The starting design is a nanobody that sits against a mostly helical face of an FkbM family methyltransferase from Paracoccus amoyensis, using all three CDRs and part of its framework.

Target: MGNHTVFLGAILGLQGYAIEQDADTYARLVGNIAANDLTDSVRPINAAVGRDFARASGIGGSAQHNSGTRMIHLDRGGDVQVIPLDSLQLKRLDLLKVDVEGFEVACMKGAAITIMRHKPLIIAEAINRQSFDDLVTCLEPLGYRPTRRYNVTPTYLFEAV

Starting nanobody, numbered sequentially along the chain: QVQLVESGGGLVQAGGSLRLSCAASGYTSSIYIMGWYRQAPGKERELVAGIIASGSNTYYADSVKGRFTISRDNAKNTVYLQMNSLKPEDTAVYYCAALPDYSDAGWYWGQGTQVTVSS

In silico complex, binder last:
């Protein structure tokens, strides 16, 4: 199961959501959850994560993509549902991992109440300097600052201070 | 762009109440979250309360839970902060903030309104 969109979790006693926008990857995610006896612990959702409820166009096979990454864009006729994380009304969140090509800030905006309430550790990919600066600008008023960089991919740890 | 104008601050005795308002103008259909921050002299700005556009999901800092209530009137593009049982520790400049819903990563801020709670 790849890192395709957003992983939400509570540490200890895994209870969470796995949200995957790509239908084929979602089908594999559902199979993996069942095969590992996690059906009662992990709820799979076939959606993209963004700021608001919307529709988007797909869509695996972006011209710029290496394997395991995808880009989407908003499209009223699209076949991908976009949901905000705040719509899940989570009771606990210890870790928010965001691996959404080009949608990282939109994801954070749709999660702002969840982030304010639970102050999770945030792991986010920022492919370039502008994406990193945008994440800092978005998260700083929520009380976050970047504390680590992982050079294998440009992935950053943000912590509430 | 979005402009935010706060009102309703002033001087009040401990135990009293104030209601802050923040009117948003400009392209307000792009606002997803509005909230209140405060900054006391010599302190860092802190988040007090937040509310999403639908009004169904709210946040309160622990220091104000049960005393402050945030609400939103989307027809007027206005967010309110009802502050009850005020304490001297609530003395601060209160700022309205909005997080827009388009690709811009920035927050919009009001100029602030002073709240002073005398003992």
């Amino acid at each position: 199961m790849g890192n395709h969109t957003v992983f939400l979790g509570a540490i200890l006693g895994l209870q969470g959501y796995a949200i995957e926008q790509d239908a084929d990857t979602y089908a594999r995610l559902v199979g993996n959850i069942a095969a590992n006896d996690l059906t009662d612990s992990v709820r799979p959702i076939n959606a993209a994560v963004g700021r608001d409820f919307a529709r988007a166009s797909g869509i695996g096979g972006s011209a710029q993509h290496n394997s395991g990454t995808r880009m989407i864009h908003l499209d009223r006729g699209g076949d991908v549902q976009v949901i905000p994380l705040d719509s899940l009304q989570l009771k606990r969140l210890d870790l928010l991992k965001v691996d959404v090509e080009g949608f990282e800030v939109a994801c954070m905006k749709g999660a702002a109440i969840t982030i304010m309430r639970h102050k999770p550790l945030i792991i986010a990919e920022a492919i370039n300097r502008q994406s990193f600066d945008d994440l800092v600008t978005c998260l700083e008023p929520l009380g976050y600052r970047p504390t680590r960089r992982y050079n294998v991919t440009p992935t950053y740890l943000f912590e509430a201070v | 762009q979005v402009q935010l104008v706060e009102s309703g601050g002033g001087l009040v005795q401990a135990g009293g109440s104030l209601r802050l308002s923040c009117a948003a103008s400009g392209y307000t259909s792009s606002i997803y979250i509005m909230g209140w921050y405060r900054q006391a002299p010599g302190k860092e700005r802190e988040l007090v309360a937040g509310i999403i556009a639908s009004g169904s999901n709210t946040y309160y800092a622990d220091s104000v839970k049960g005393r402050f209530t945030i609400s939103r009137d989307n027809a007027k593009n206005t967010v309110y902060l009802q502050m009850n049982s005020l304490k001297p520790e609530d003395t601060a400049v209160y700022y309205c903030a909005a997080l827009p819903d388009y690709s811009d990563a920035g927050w919009y801020w009001g100029q602030g309104t002073q709240v002073t709670v005398s003992s």

The structures and binding effects described here all come from computation, not from experiment.

On one side, CDR1 and CDR3 meet the target's basic R51 and K109. In the middle, the nanobody's I33, L47, I52, N57 and Y59 cover a hydrophobic patch formed by target I113 and M116, with hydrogen bonds to the neighbouring R117 and K119. On the other side, its Y37, W107 and W109 gather around target P141. Every substitution is in the nanobody, and each variant is built on and compared with the incumbent, the best design so far.

Y32M+I33L+Y59W makes the modelled interaction much weaker. In CDR1, Y32 lies against target R51, K109 and G110 and hydrogen-bonds to D86, while I33 covers the hydrophobic patch. In CDR2, Y59 hydrogen-bonds to target K119. Removing both tyrosines may be the problem, but the variant cannot be placed reliably and the three effects cannot be separated.

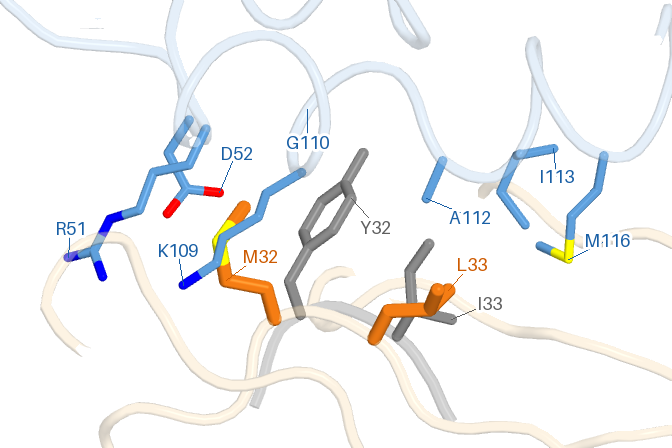
Y32M and I33L, with old side chains in gray, new ones in orange, and target residues including R51, K109, I113 and M116 in blue. These views use one predicted model apiece and draw its polar contacts as dashes; a bond that most other predictions lack is treated as absent in the text.

With Y32D+I52E+Y59D, the predicted interaction weakens sharply, and no dependable pose emerges. Acids might seem suited to so basic a surface, but these replace two packing rings and the CDR2 isoleucine resting on target I113. The likely cost is lost nonpolar contact and partly buried charge.

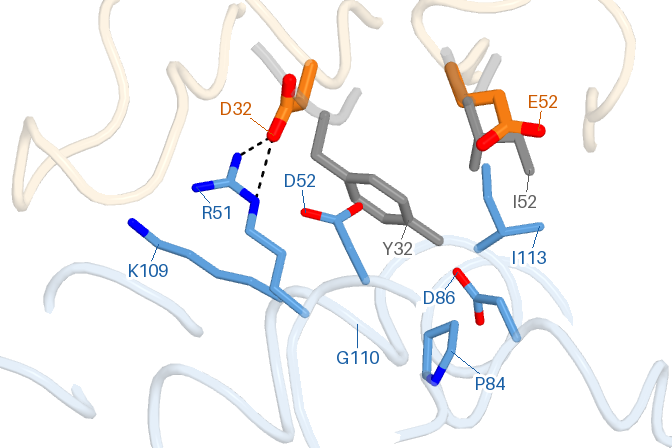
Y32D and I52E, with target R51, D86, K109 and I113.

S103D leaves the modelled interaction about the same and is not kept. This CDR3 serine only grazes target K109, and the aspartate does no more, so the added charge finds no salt bridge.

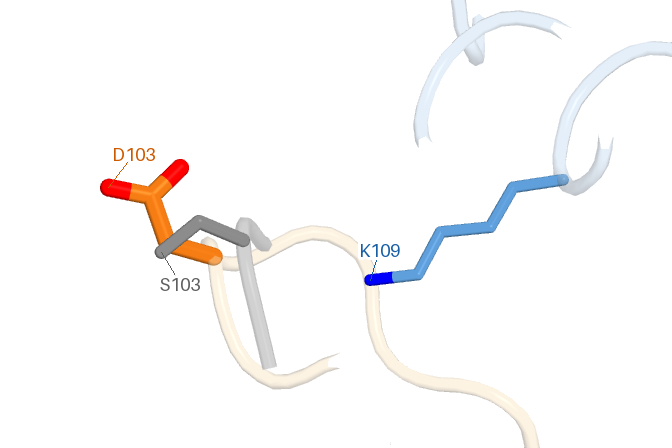
S103D beside target K109.

Y102E also makes no appreciable difference to predicted binding, and the starting design stays. The CDR3 tyrosine has only marginal contact with target R51 and K109. Glutamate brings backbone hydrogen bonds to both, but its carboxylate pairs with neither.

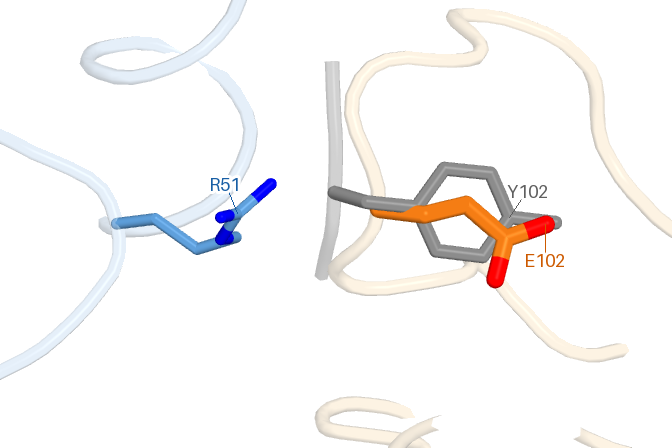
Y102E beside target R51.

With I52L+D101M+D104S+A105S, the modelled interaction gets weaker. In the incumbent, I52 touches target I113, while in CDR3, D101 forms a salt bridge with target R51, the D104 backbone bonds to target K109, and A105 rests on target D134. Methionine cannot keep the salt bridge, which makes it a suspect, though the variant's placement is too uncertain to tell.

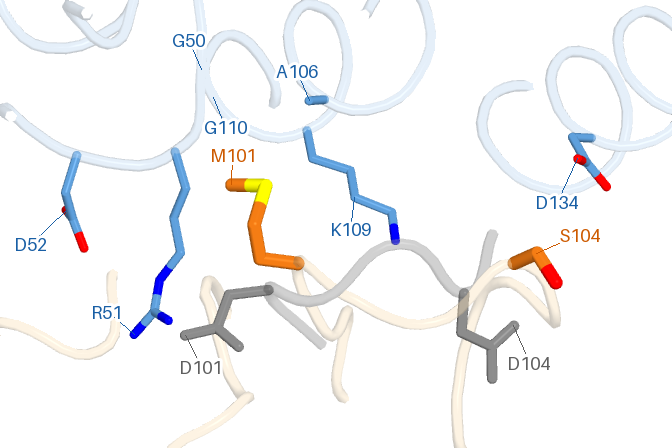
D101M and D104S, with target R51, D52, K109 and D134.

D101W alone greatly weakens the computed interaction. A bulky, neutral indole replaces the carboxylate paired with target R51, and the nanobody no longer has a well-defined position. Lost charge, added bulk or both could be responsible.

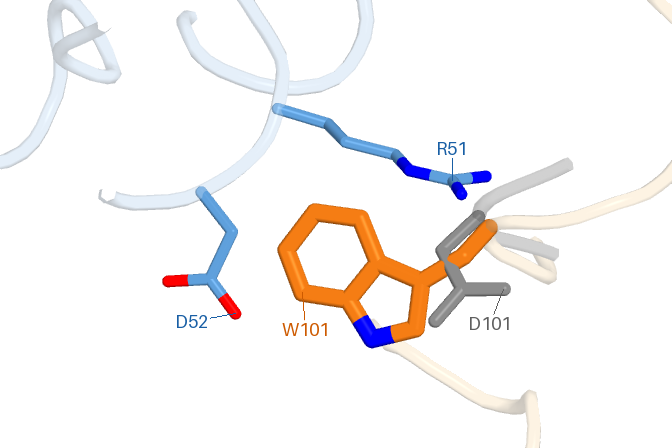
D101W with target R51 and D52.

For S30E+I52F+T58S+G106T, the prediction is a far weaker interaction. S30 in CDR1 and G106 in CDR3 sit at the fringe, and T58 bonds to target R117 through its backbone, as serine also could. A phenyl ring at 52 might crowd target I113, but without a trustworthy structure that is a guess.

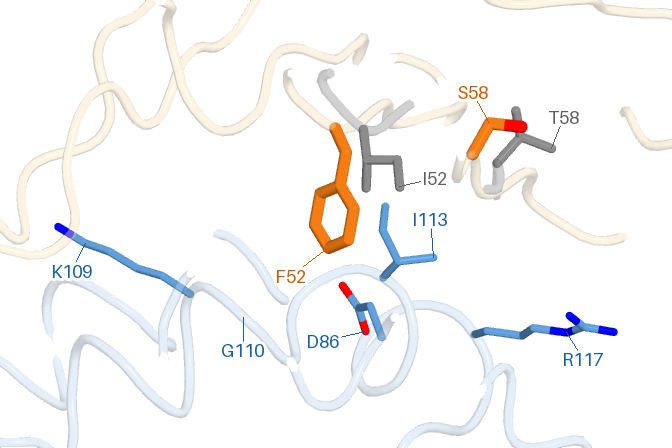
I52F and T58S, with target D86, I113 and R117.

Y102D strengthens the modelled interaction and becomes the incumbent. Where tyrosine hardly engaged, aspartate makes both a backbone hydrogen bond and a salt bridge with target K109, although the nanobody's Y32 loses its packing against target R51. Since glutamate brought no gain here, charge alone seems insufficient: the shorter side chain probably places the carboxylate better.

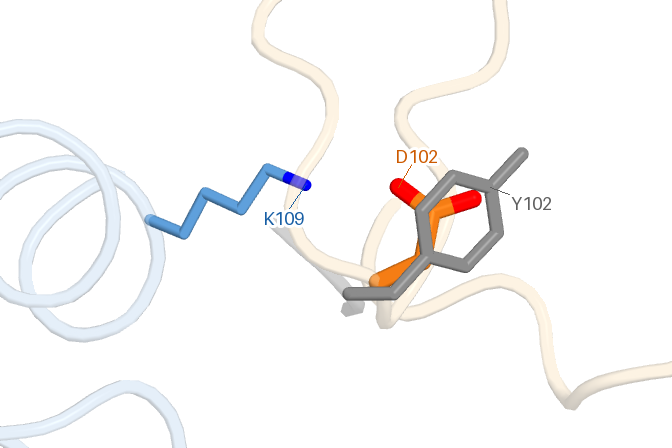
Y102D beside target K109.

I51L+T58R+G106E gives a weaker predicted interaction than this new incumbent. In CDR2, position 51 still only brushes target I113, and position 58 keeps its backbone bond to target R117. The new E106 even gains contact with target T137. These contacts do not explain the loss, though an arginine near R117 could be electrostatically unfavorable.

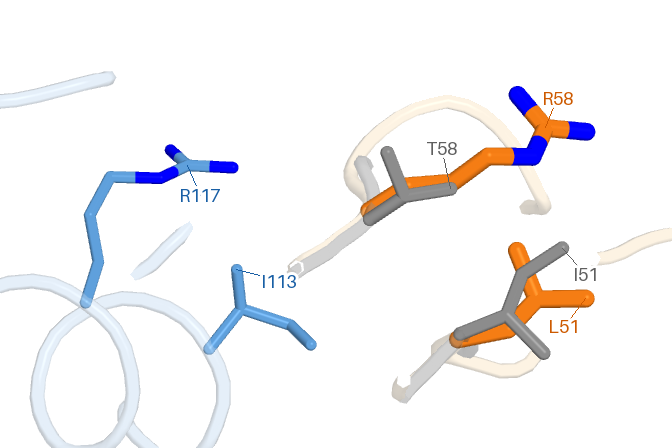
T58R and I51L, with target I113 and R117.

With L99D, the modelled interaction weakens. The CDR3 leucine lies against target K109, and aspartate keeps that contact while adding salt bridges to both K109 and R51. However, the nanobody's D101 loses its own bridge to R51, and P100 loses its backbone bond to K109. The new acid appears to compete with an existing network.

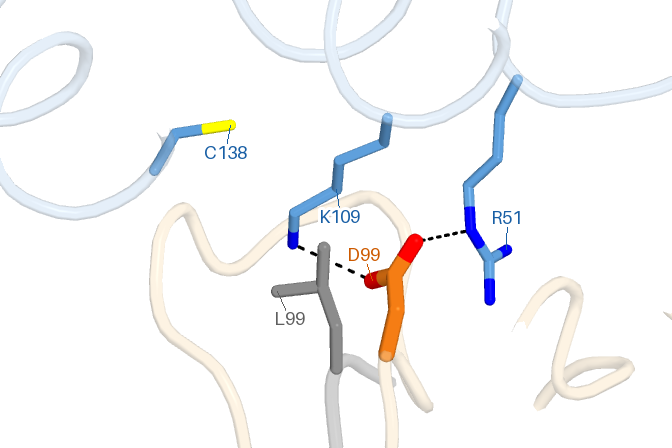
L99D with target R51, K109 and C138.

P100L also lowers the predicted strength of the interaction. The backbone hydrogen bond to target K109 survives, but framework Y37 loses its packing against target P141. Removing proline's constraint may let CDR3 shift, with effects elsewhere in the interface.

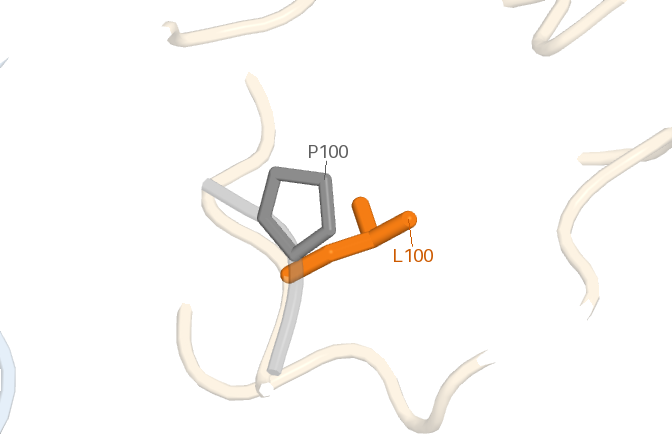
P100L, with no target residue near enough to be drawn.

N57V+T58E+D101W+D102R leaves the modelled interaction far weaker, with no reliable placement. Valine cannot make the side-chain hydrogen bond that N57 offers target R117. CDR3 also gives up both acids paired with target R51 and K109, and gains a positive charge where one of them stood. Those changes plausibly dominate, since D101W was already very costly alone.

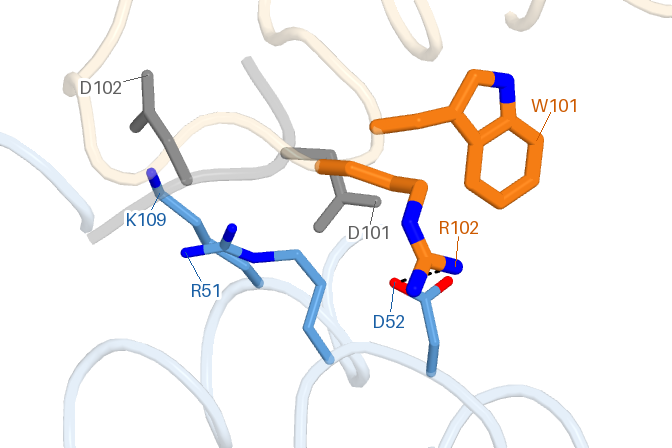
D101W and D102R, with target R51, D52 and K109.

I33F+P100L+D104S makes the computed interaction stronger, and all three substitutions are carried forward. F33 offers a larger nonpolar surface to the same target I113 and M116, while L100 and S104 keep their backbone bonds to target K109. The nanobody's Y32 regains target R51 and bonds to the G110 backbone, and its D102 adds a backbone bond to R51. Because P100L alone was unfavorable, the gain presumably comes from its companions or from the combination.

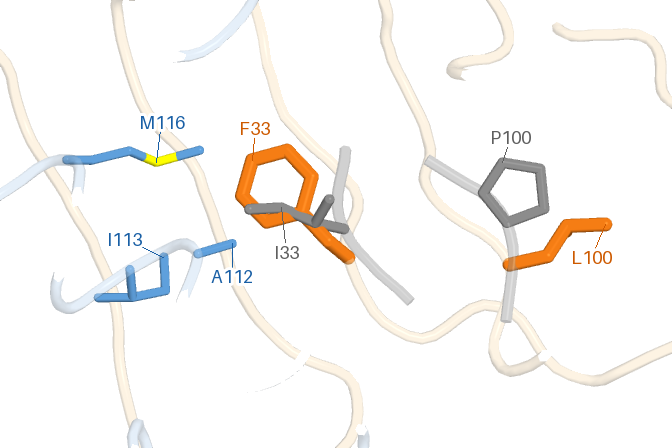
I33F and P100L, with target A112, I113 and M116.

After G50K+D101T+A105Q, the predicted interaction is much weaker. Threonine removes the charge that pairs with target R51. Meanwhile, two small residues become long and polar: G50 in CDR2, at the edge of target I113, and A105, now tucked against target V105, D134 and T137. Crowding may compound the lost salt bridge, but the pose is too doubtful to confirm it.

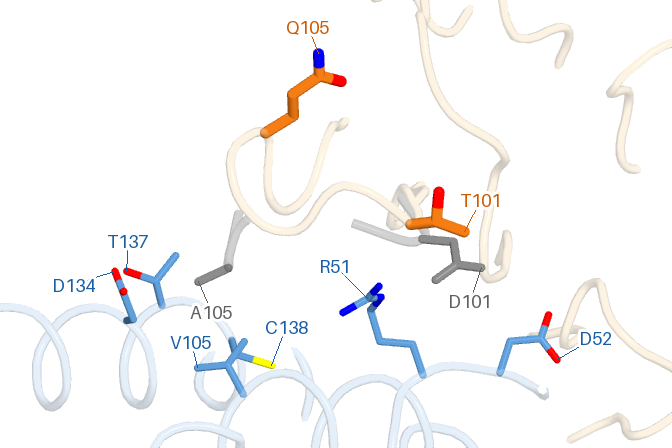
A105Q and D101T laid onto the incumbent's pose, with target R51, V105, D134 and T137.

Y32F+F33L+M34V+I52L yields a stronger modelled interaction and takes over as the incumbent. F32 keeps a ring against target R51 and K109 but loses the contacts with D86 and G110. L33 holds target M116 while releasing I113, L52 stays on target I113, and position 34 has no consistent target contact before or after. The nanobody's N57 also loses its hydrogen bonds to target D86 and R117. The contacts therefore do not explain the gain; better packing within the nanobody is possible, but no single substitution can be credited.

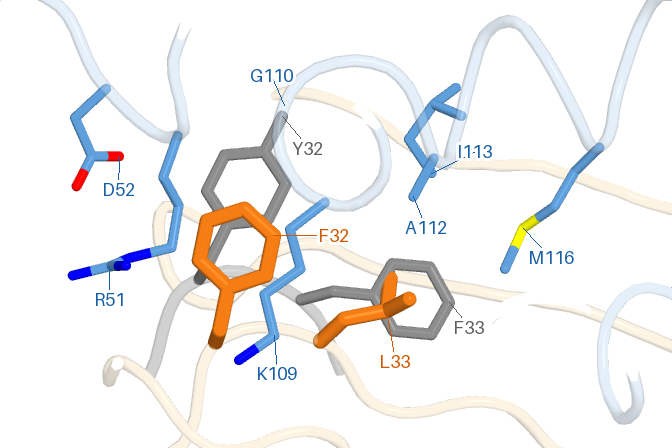
Y32F and F33L, with target R51, K109, I113 and M116.

With N57D, the computed interaction is essentially unchanged, so the incumbent stays. This CDR2 position still rests on target I113, and the aspartate adds a salt bridge to target R117. The cost of stripping water from the charges may offset that pairing.

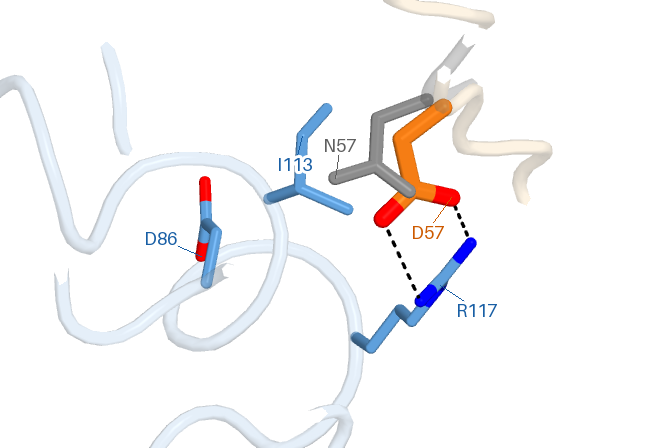
N57D with target D86, I113 and R117.

The best design overall carries Y32F+I33L+M34V+I52L+P100L+Y102D+D104S. Its modelled interaction is far stronger than that of the starting nanobody, and its interface is predicted with confidence.

Final nanobody: QVQLVESGGGLVQAGGSLRLSCAASGYTSSIFLVGWYRQAPGKERELVAGILASGSNTYYADSVKGRFTISRDNAKNTVYLQMNSLKPEDTAVYYCAALLDDSSAGWYWGQGTQVTVSS

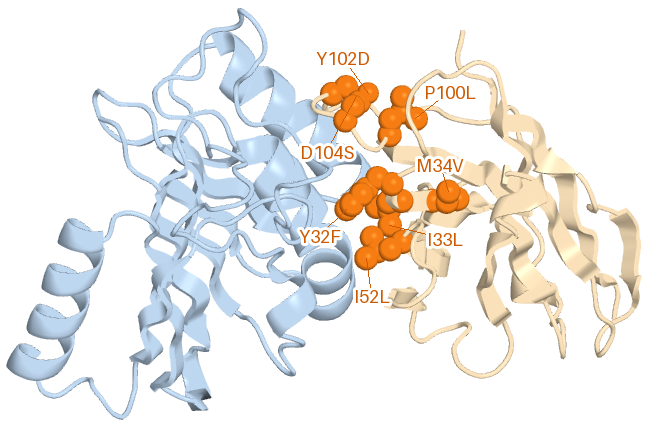
The whole final complex, with the target in pale blue, the nanobody in pale orange, and side chains that differ from the start as orange spheres.

The predictions favor a binder that meets target R51 and K109 with precisely placed short acids, D101 and D102, supported by CDR3 backbone hydrogen bonds at 100, 102 and 104. They favor an aromatic ring at 32, whose hydroxyl appears dispensable, and nonpolar side chains at 33 and 52, which join L47 and Y59 over the target's I113 and M116 patch. The nanobody's small A105 fits against target V105, D134 and T137, and its Y37, W107 and W109 surround target P141, though those three aromatics were never varied.

The predictions argue against replacing D101 or adding a competing acid at 99. Less certainly, because the substitutions came in groups, they discourage acids at the packing positions 32, 52 and 59 and long side chains at 50 and 105. An extra salt bridge is not enough by itself: it appears to help when it joins the existing network without displacing it.